The target is a bacterial DUF1540 domain-containing protein.

Target sequence: MAQTMPKIKVCDVTDCAYNNEKICHAMAITVGDSHPTCDTFTNSSQKAGVSEITGGVGACKVDSCKFNQSLECSAPDIQVTIHKDHACCKTFTER

Starting nanobody binder, numbered sequentially along its chain: EVQLVESGGGLVQPGGSLRLSCAASGFTFSDYNDAWYRQAPGKGRELVAGIFPYNREFYADSVKGRFTISRDNAKNTLYLQMNSLRPEDTAVYYCAAEVREGDGGPPEPHWGQGTLVTVSS

This is the structural model for those sequences.
């Protein structure tokens, strides 16, 4: 079955420039390598992104996540939330 | 000034091929998300193919194996090679890039004007 880019179902990090009404409008996000942080997070009062679309996971560097397959996320979708004062992938699951 | 200029659209028969080009000026493609989107009549704009950080290439399921995205950094041009075209590929195709504005704010998406691809016998 062909892999698709998983959508960000909800993002709780409303301070992010790409967040509008808990929808991420970045074209794609990158999830960090030692912790599942959203590296695309941008704290700005000016909103950004593509209003017509919901963004997806372009790359995931967290190789300890069971959904990570060569930088590709195999989850059907993900959620982003605030964890320890960072925007983080809530869907992360250790192998 | 940041500009994206698409070319290469046209009328083609089913099974045919087209190569779309997107020339960029005012910035370099290498930094952020670069992608081709399309919008069929009566539908929203959808991602067709992208080159994302860490050289990740993505393709919509409907175009996998038929379309190839590429970038020529020397020419600062993004390409979409479309093979085995089908009538359902008929759409306006848009080149898009996120452009970083130094330290002033978040990367802003920039769009070309669109180039029409019609696949019809």
């Amino acid at each position: 079955m062909a892999q698709t880019m998983p959508k960000i179902k909800v993002c709780d990090v409303t301070d992010c420039a790409y967040n509008n009404e808990k929808i991420c409008h970045a074209m794609a996000i990158t999830v960090g390598d030692s912790h599942p942080t959203c590296d695309t997070f941008t704290n700005s009062s000016q909103k950004a992104g593509v209003s017509e679309i919901t963004g997806g996971v372009g790359a995931c560097k967290v190789d300890s996540c069971k959904f990570n397959q060569s930088l590709e996320c195999s989850a059907p979708d993900i959620q982003v939330t605030i964890h320890k004062d960072h925007a983080c992938c809530k869907t992360f699951t250790e192998r | 000034e940041v500009q994206l200029v698409e070319s290469g659209g046209g009328l083609v028969q089913p099974g045919g091929s087209l190569r779309l080009s997107c020339a960029a000026s005012g910035f370099t493609f290498s930094d952020y998300n670069d992608a081709w989107y399309r919008q069929a009549p009566g539908k929203g704009r959808e991602l067709v193919a992208g080159i994302f950080p860490y050289n990740r290439e993505f393709y919509a399921d409907s175009v996998k194996g038929r379309f190839t995205i590429s970038r020529d950094n020397a020419k600062n041009t993004l390409y979409l090679q479309m093979n085995s075209l089908r009538p359902e590929d008929t759409a306006v195709y848009y080149c898009a890039a996120e452009v970083r504005e130094g330290d002033g704010g978040p990367p802003e998406p920039h769009w070309g004007q669109g180039t029409l691809v019609t696949v019809s016998s």

Every structure and binding outcome here comes from prediction, not from measurement.

Q: The first candidate makes the replacements F58Y+P106N in the binder. F58, in CDR2, rests against target M5 and G58, while P106, in CDR3, meets target A17, T42, S44 and A48. Does binding improve on the starting design?

A: No, predicted binding is on a par, so the starting design remains the current lead. Y58 keeps only target M5, N106 trades proline's packing for a hydrogen bond to target S44, and binder Y54 picks up target A59. The gains may simply offset the losses.

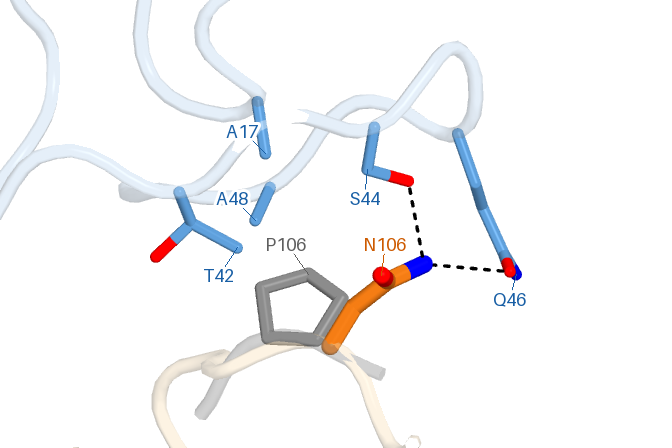
P106N beside target A17, T42, S44 and A48, with the old side chain in gray, the new one in orange and target residues in blue. Dashes in these pictures mark polar contacts in a single prediction; the discussion ignores those that don't recur across predictions.

Q: Binder Y54, in CDR2, lies against target T30 and K61 and hydrogen-bonds to the lysine. Binder E98, in CDR3, touches target M27 and hydrogen-bonds to its backbone. Is Y54R+E98D likely to harm binding?

A: Yes, it is predicted to be harmful. No reliable bound arrangement emerges, so the new contacts are unknown. Arginine would put a positive charge beside target K61, a plausible problem, though the two replacements cannot be separated here.

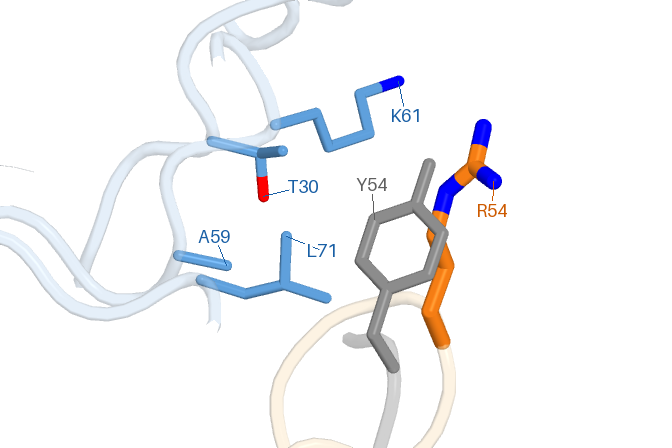
Y54R with target T30, A59, K61 and L71.

Q: Binder N33, in CDR1, contacts target M27 and hydrogen-bonds to the backbone of target A28, while binder F58 covers target M5 and G58. Would N33Y+F58L lose grip on the target?

A: Yes, its modelled grip loosens, and its placement becomes uncertain. Tyrosine may be too bulky for the asparagine's spot, and leucine may be a poor stand-in for a flat ring.

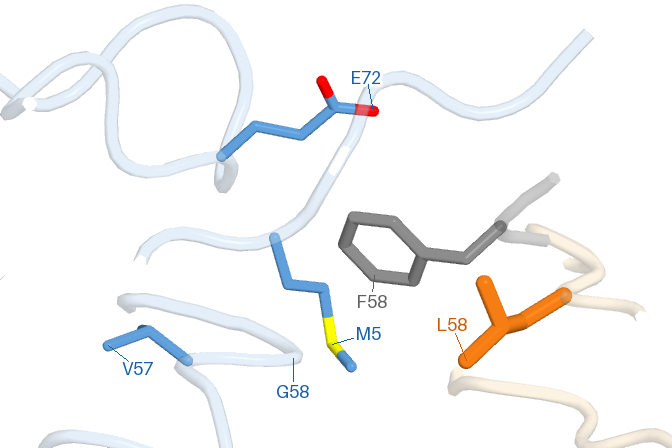
F58L near target M5, V57, G58 and E72.

Q: N33F+Y54F puts phenylalanine at two binder sites, one facing target M27 and A28 and the other target T30 and K61. Does it bind better than the current lead?

A: No, predicted binding declines, with no dependable structure to inspect. Phenylalanine's side chain cannot make conventional hydrogen bonds, so the pair may give up a polar anchor in each loop.

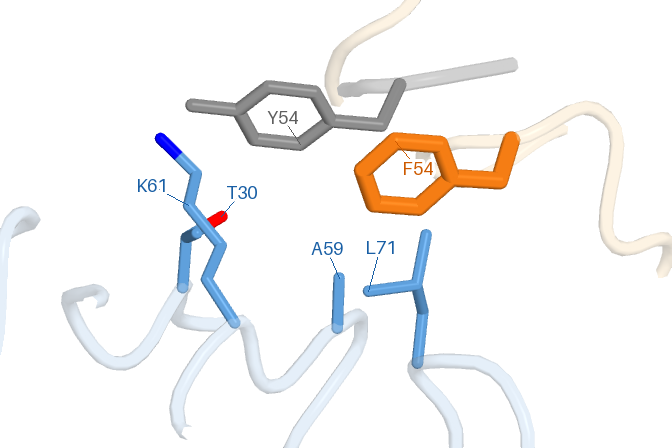
Y54F alongside target T30, A59, K61 and L71.

Q: In the binder's CDR3, E98 engages target M27, and P109 sits on target G49 and V50. Is E98K+P109L likely to hurt?

A: Yes, the computed harm is large, and the binder cannot be placed with confidence. Reversing the charge could break the hydrogen bond to the target backbone, while leucine could fit poorly where the compact proline sits.

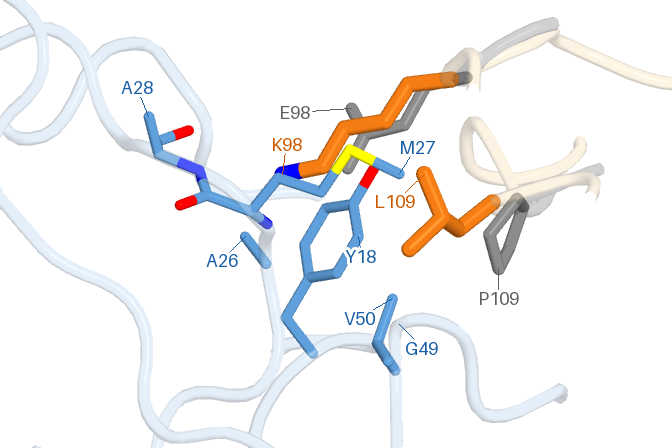
E98K+P109L laid onto the earlier design's pose, near target Y18, M27, G49 and V50.

Q: Binder F52, in CDR2, presses against target M5 and A28, whereas binder P107, in CDR3, only grazes target Y18 and A48. If F52Y+P107S were made, would its hold weaken?

A: Yes, a weaker hold is expected, and the contacts are unresolved. The added hydroxyl may be unwelcome on a nonpolar patch, or losing proline may leave CDR3 too flexible.

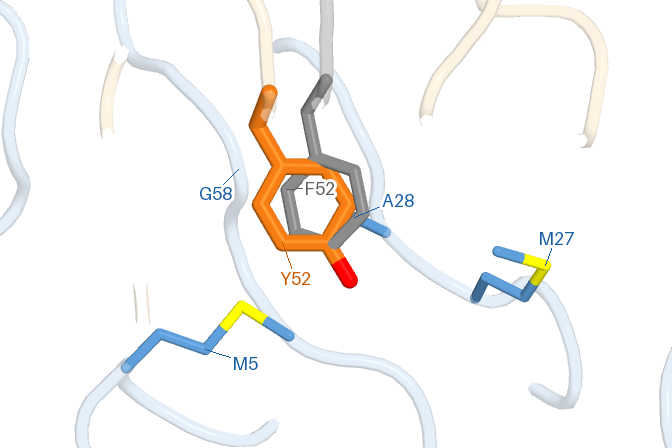
F52Y with target M5, M27, A28 and G58.

Q: Binder R56, in CDR2, lies along target A59, L71 and E72, forming a salt bridge with the glutamate. Binder E98 holds target M27. Does R56Y+E98D improve binding?

A: Yes, predicted binding improves, and this candidate becomes the current lead. Y56 settles against target G58, A59 and E72, with a hydrogen bond to the last. The shorter D98 hardly reaches target M27, and binder F58 loses target G58.

A ring that both packs and hydrogen-bonds may suit this patch better than a flexible, charged chain, although neither replacement is tested alone. Since D98 is acceptable here, Y54R looks the likelier culprit in the earlier Y54R+E98D.

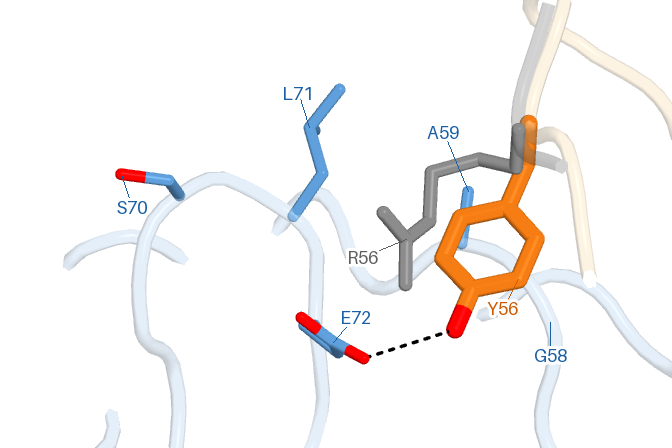
R56Y among target G58, A59, L71 and E72.

Q: Neither binder D34, in CDR1, nor binder E57, in CDR2, has a lasting contact with the target. Is D34T+E57K likely to be harmful?

A: Yes, the prediction is for weaker binding. T34 brushes target M27, and K57 finds no regular partner. Elsewhere, binder D98 gains packing with target M27 while binder P106 loses target T42. These small shifts do not clearly explain the decline.

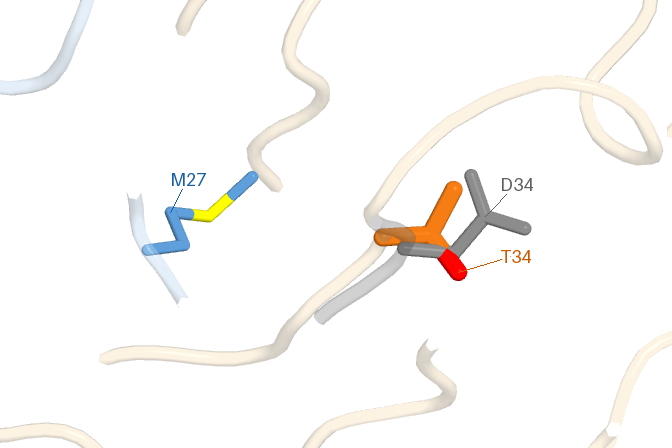
D34T beside target M27.

Q: E57K+Y59V changes two binder CDR2 residues, neither of which consistently touches the target. Would this candidate lose grip?

A: No, its predicted grip stays about the same, and the current lead is kept. Both new side chains merely skim target Q3, which suggests they sit too far toward the edge to matter much.

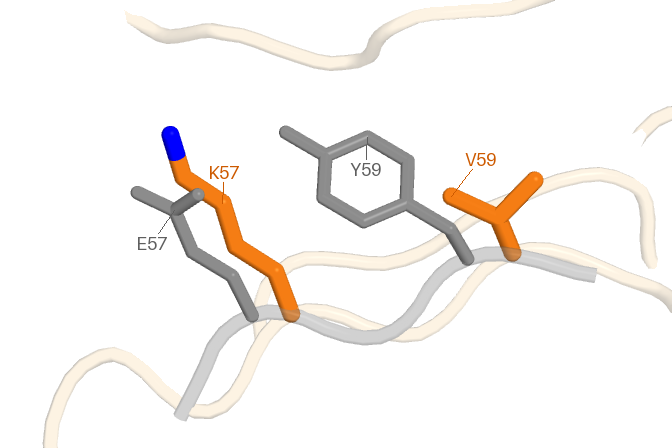
E57K+Y59V, with no target residue close enough to be drawn.

Q: In the binder's CDR3, A96 lightly touches target M27, and E108 hydrogen-bonds to target Q46. Does A96D+E108T improve on the current lead?

A: No, computed binding falls sharply, leaving no trustworthy picture of the complex. Aspartate may force a charge into a sheltered spot near the methionine, and threonine may be too short to reach target Q46.

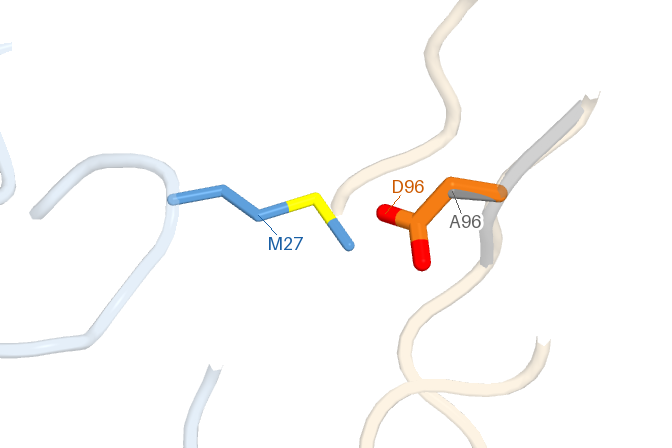
A96D laid onto the earlier design's pose, beside target M27.

Q: In the current lead, F52 covers target M5 and A28, and F58 covers target T4 and M5. Is F52L+F58N likely to damage binding?

A: Yes, severe damage is predicted, and no convincing bound position appears. Removing both rings probably strips away much of the hydrophobic cover around target M5, whose sulfur-bearing side chain is a natural partner for aromatics.

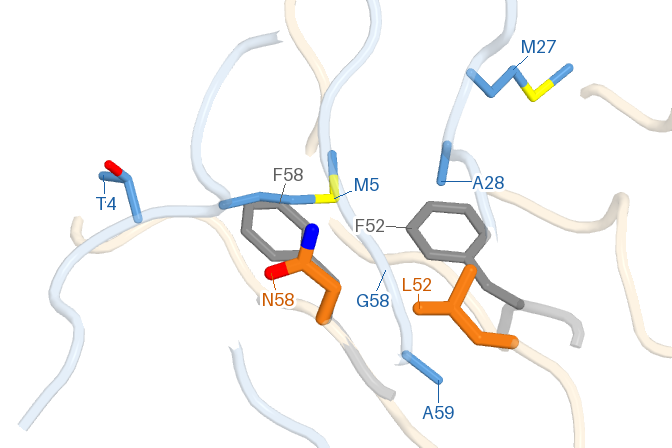
F52L+F58N overlaid on the earlier design's pose, with target T4, M5, M27 and A28.

Q: Binder Y54 engages target T30 and K61, and binder P106 nestles among target A17, T42, S44 and A48. Would Y54D+P106L loosen the grip?

A: Yes, the modelled grip is far looser, and the new contacts cannot be read reliably. Aspartate might seem a good match for target K61, but it lacks tyrosine's reach and broad face. Leucine could also disturb the shape of CDR3.

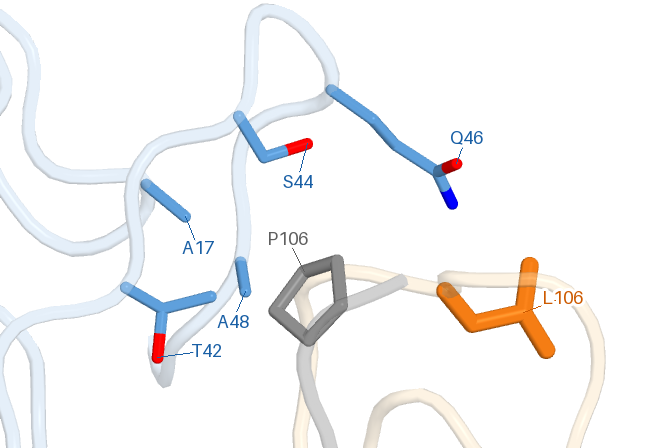
P106L placed on the earlier design's pose, among target A17, T42, S44 and A48.

Q: Binder E57 has no stable target partner, while binder P109 rests on target G49 and V50. Compared with the current lead, does E57K+P109V bind better?

A: Yes, predicted binding improves greatly, and both replacements are carried forward. K57 still has no stable partner, but V109 keeps target G49 and V50 and adds target M27. Binder Y37, in the framework, gains target V50, and binder D98 now packs against and hydrogen-bonds to target Y18. Binder P106 lets go of target A17, T42 and S44.

Valine is compact and hydrophobic without proline's backbone constraint, so it may let CDR3 resettle. E57K has brought no gain in its other pairings, but a contribution here cannot be excluded.

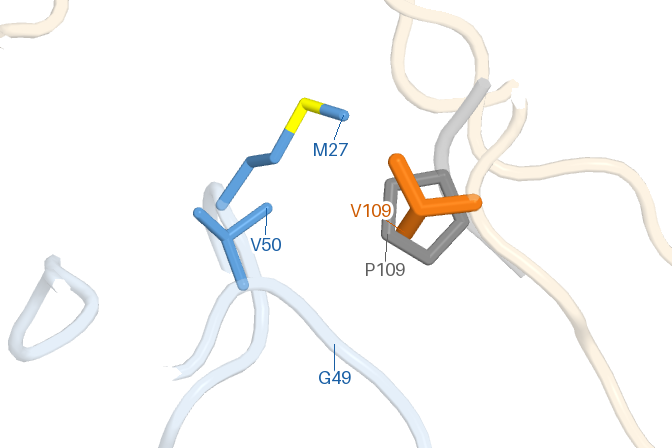
P109V with target M27, G49 and V50.

Q: Binder F29, in CDR1, makes no persistent target contact, and binder P53, in CDR2, only just reaches target T30 and A59. Is F29L+P53E likely to be harmful?

A: No, it is predicted to be beneficial, and the pair joins the current lead. L29 stays out of the interface, while E53 hydrogen-bonds to target T30. Packing around target M27 also changes, with binder D98 gaining it and binder N33 and V109 losing it. The new hydrogen bond is a plausible benefit, though L29 could help indirectly by reshaping CDR1.

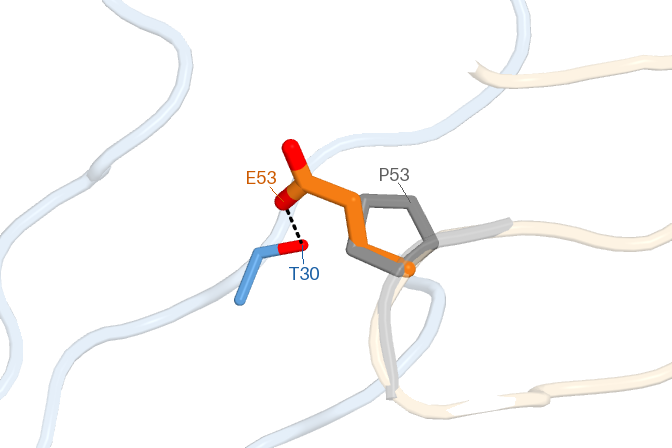
P53E beside target T30.

Q: Binder F52 now contacts target M5, M27 and A28, and binder Y56 contacts target M5, G58 and E72. Would F52L+Y56R lose hold of the target?

A: Yes, its computed hold is much weaker. L52 touches target A28 and G58, while R56 lies along target A59, L71 and E72 and hydrogen-bonds to the backbone of target G58. Binder R45 gains packing with target E52, but binder Y54 slips off target T30 and A59. Neither new side chain covers target M5, again suggesting that rings matter there.

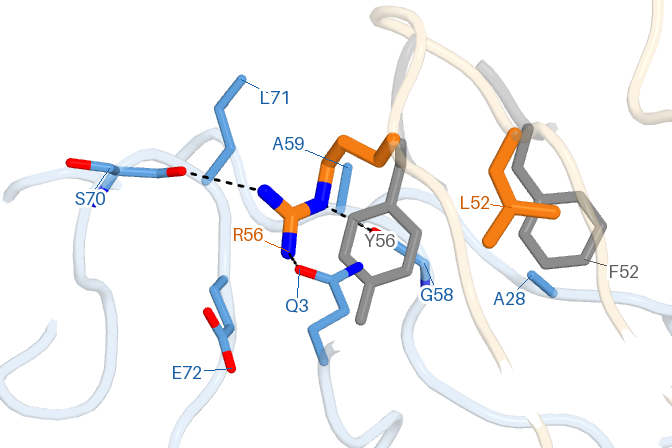
F52L+Y56R near target A28, G58, A59, L71 and E72.

Q: In the current lead, F58 leans on target M5 and P106 on target Q46. Does F58M+P106N improve binding?

A: No, predicted binding drops steeply. M58 retains target M5 and N106 hydrogen-bonds to target S44, but the binder shifts position. Binder E53 and Y54 both lose target T30, and the hydrogen bond from Y54 to target K61 disappears. Reasonable local contacts seem to come at the price of CDR2's alignment.

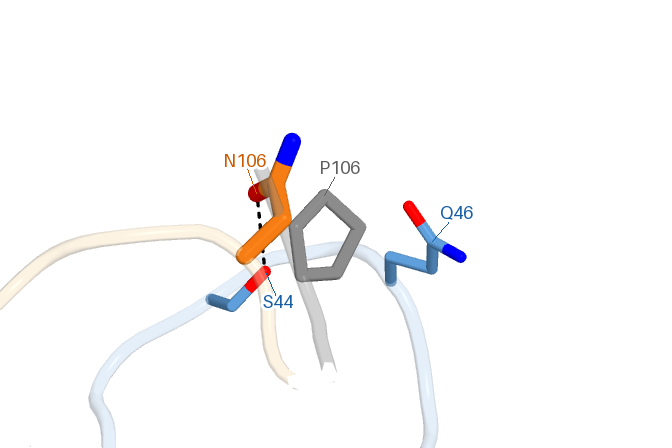
P106N with target S44 and Q46.

Q: Binder Y56 sits against target M5, G58 and E72. Binder D98 touches target Y18 and M27 and hydrogen-bonds to that tyrosine. Is Y56R+D98L likely to hurt?

A: Yes, it is expected to hurt badly, and the bound arrangement is unclear. Leucine cannot keep the hydrogen bond to target Y18, and arginine gives up the ring's packing. Either loss could contribute.

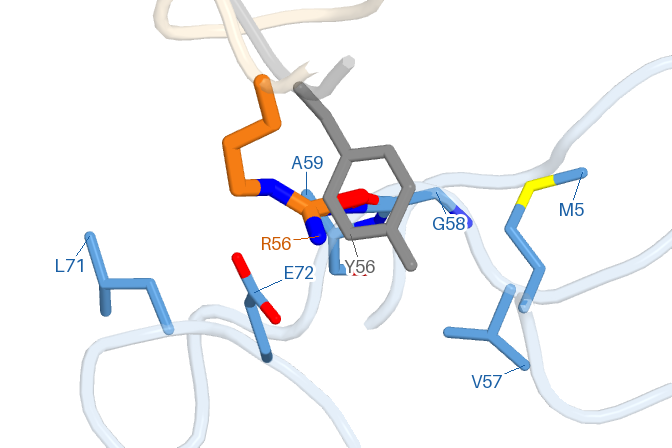
Y56R alongside target M5, G58, A59, L71 and E72.

Q: Binder E53 hydrogen-bonds to target T30, and binder Y56 spans target M5, G58 and E72. If E53R+Y56K were made, would its grip slacken?

A: Yes, its predicted grip slackens greatly. K56 forms a salt bridge with target E72 and a hydrogen bond to the backbone of target S70, and binder R45 gains packing with target E52. However, R53 only grazes target T30 and A59, binder F52 loses target M27, and binder Y54 loses target T30. Pairing charges apparently cannot make up for a poorer fit across the loop.

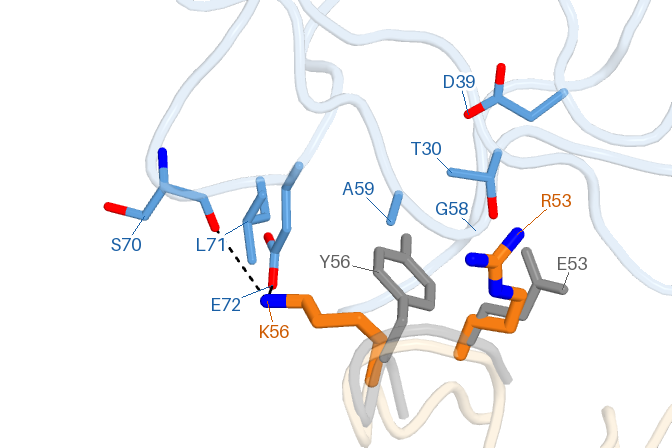
E53R+Y56K with target T30, A59, S70 and E72.

The best design overall carries F29L+P53E+R56Y+E57K+E98D+P109V. It is predicted to bind far better than the starting nanobody, and its interface is modelled with confidence.

Final sequence: EVQLVESGGGLVQPGGSLRLSCAASGFTLSDYNDAWYRQAPGKGRELVAGIFEYNYKFYADSVKGRFTISRDNAKNTLYLQMNSLRPEDTAVYYCAADVREGDGGPPEVHWGQGTLVTVSS

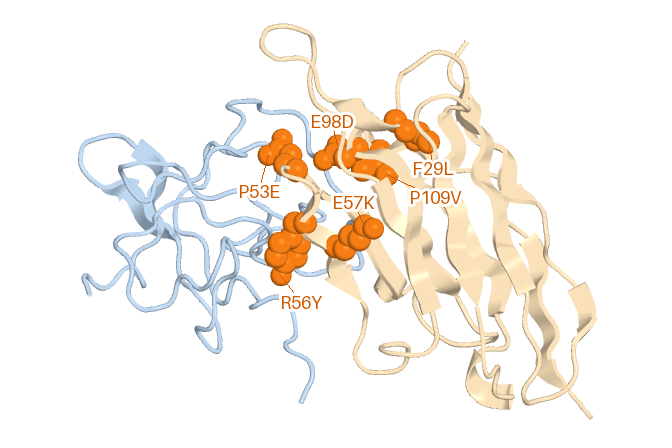
The whole final complex, with the target in pale blue, the binder in pale orange and side chains that differ from the start as orange spheres.

For this target, the predictions favor an aromatic CDR2 with well-placed hydrogen bonds. Binder F52, Y56 and F58 gather around target M5, with Y56 also reaching target G58 and E72. Binder Y54 supplies a ring for target T30, A59 and K61 and a hydrogen bond to that lysine, while binder E53 offers target T30 a hydrogen-bond acceptor.

In CDR3, they favor a short acidic residue at 98, facing target Y18 and M27, and a compact hydrophobic one at 109, facing target G49 and V50. Unchanged residues complete the surface. Binder R100 hydrogen-bonds to target Y18, T42 and the T40 backbone, binder P106 meets target Q46, and binder P107 fits among target A17, Y18, T42 and A48. From the framework, Y37 and W111 both cover target V50, and K64 reaches target A2 and Q3.

Because the replacements come in pairs, preferences at single positions remain inferences. With that caution, the predictions favor designs that avoid swapping the CDR2 rings for charged or smaller side chains, even when a salt bridge is on offer. They also lean against bulky rings at binder position 33, a charge at 96, and lysine or leucine at 98.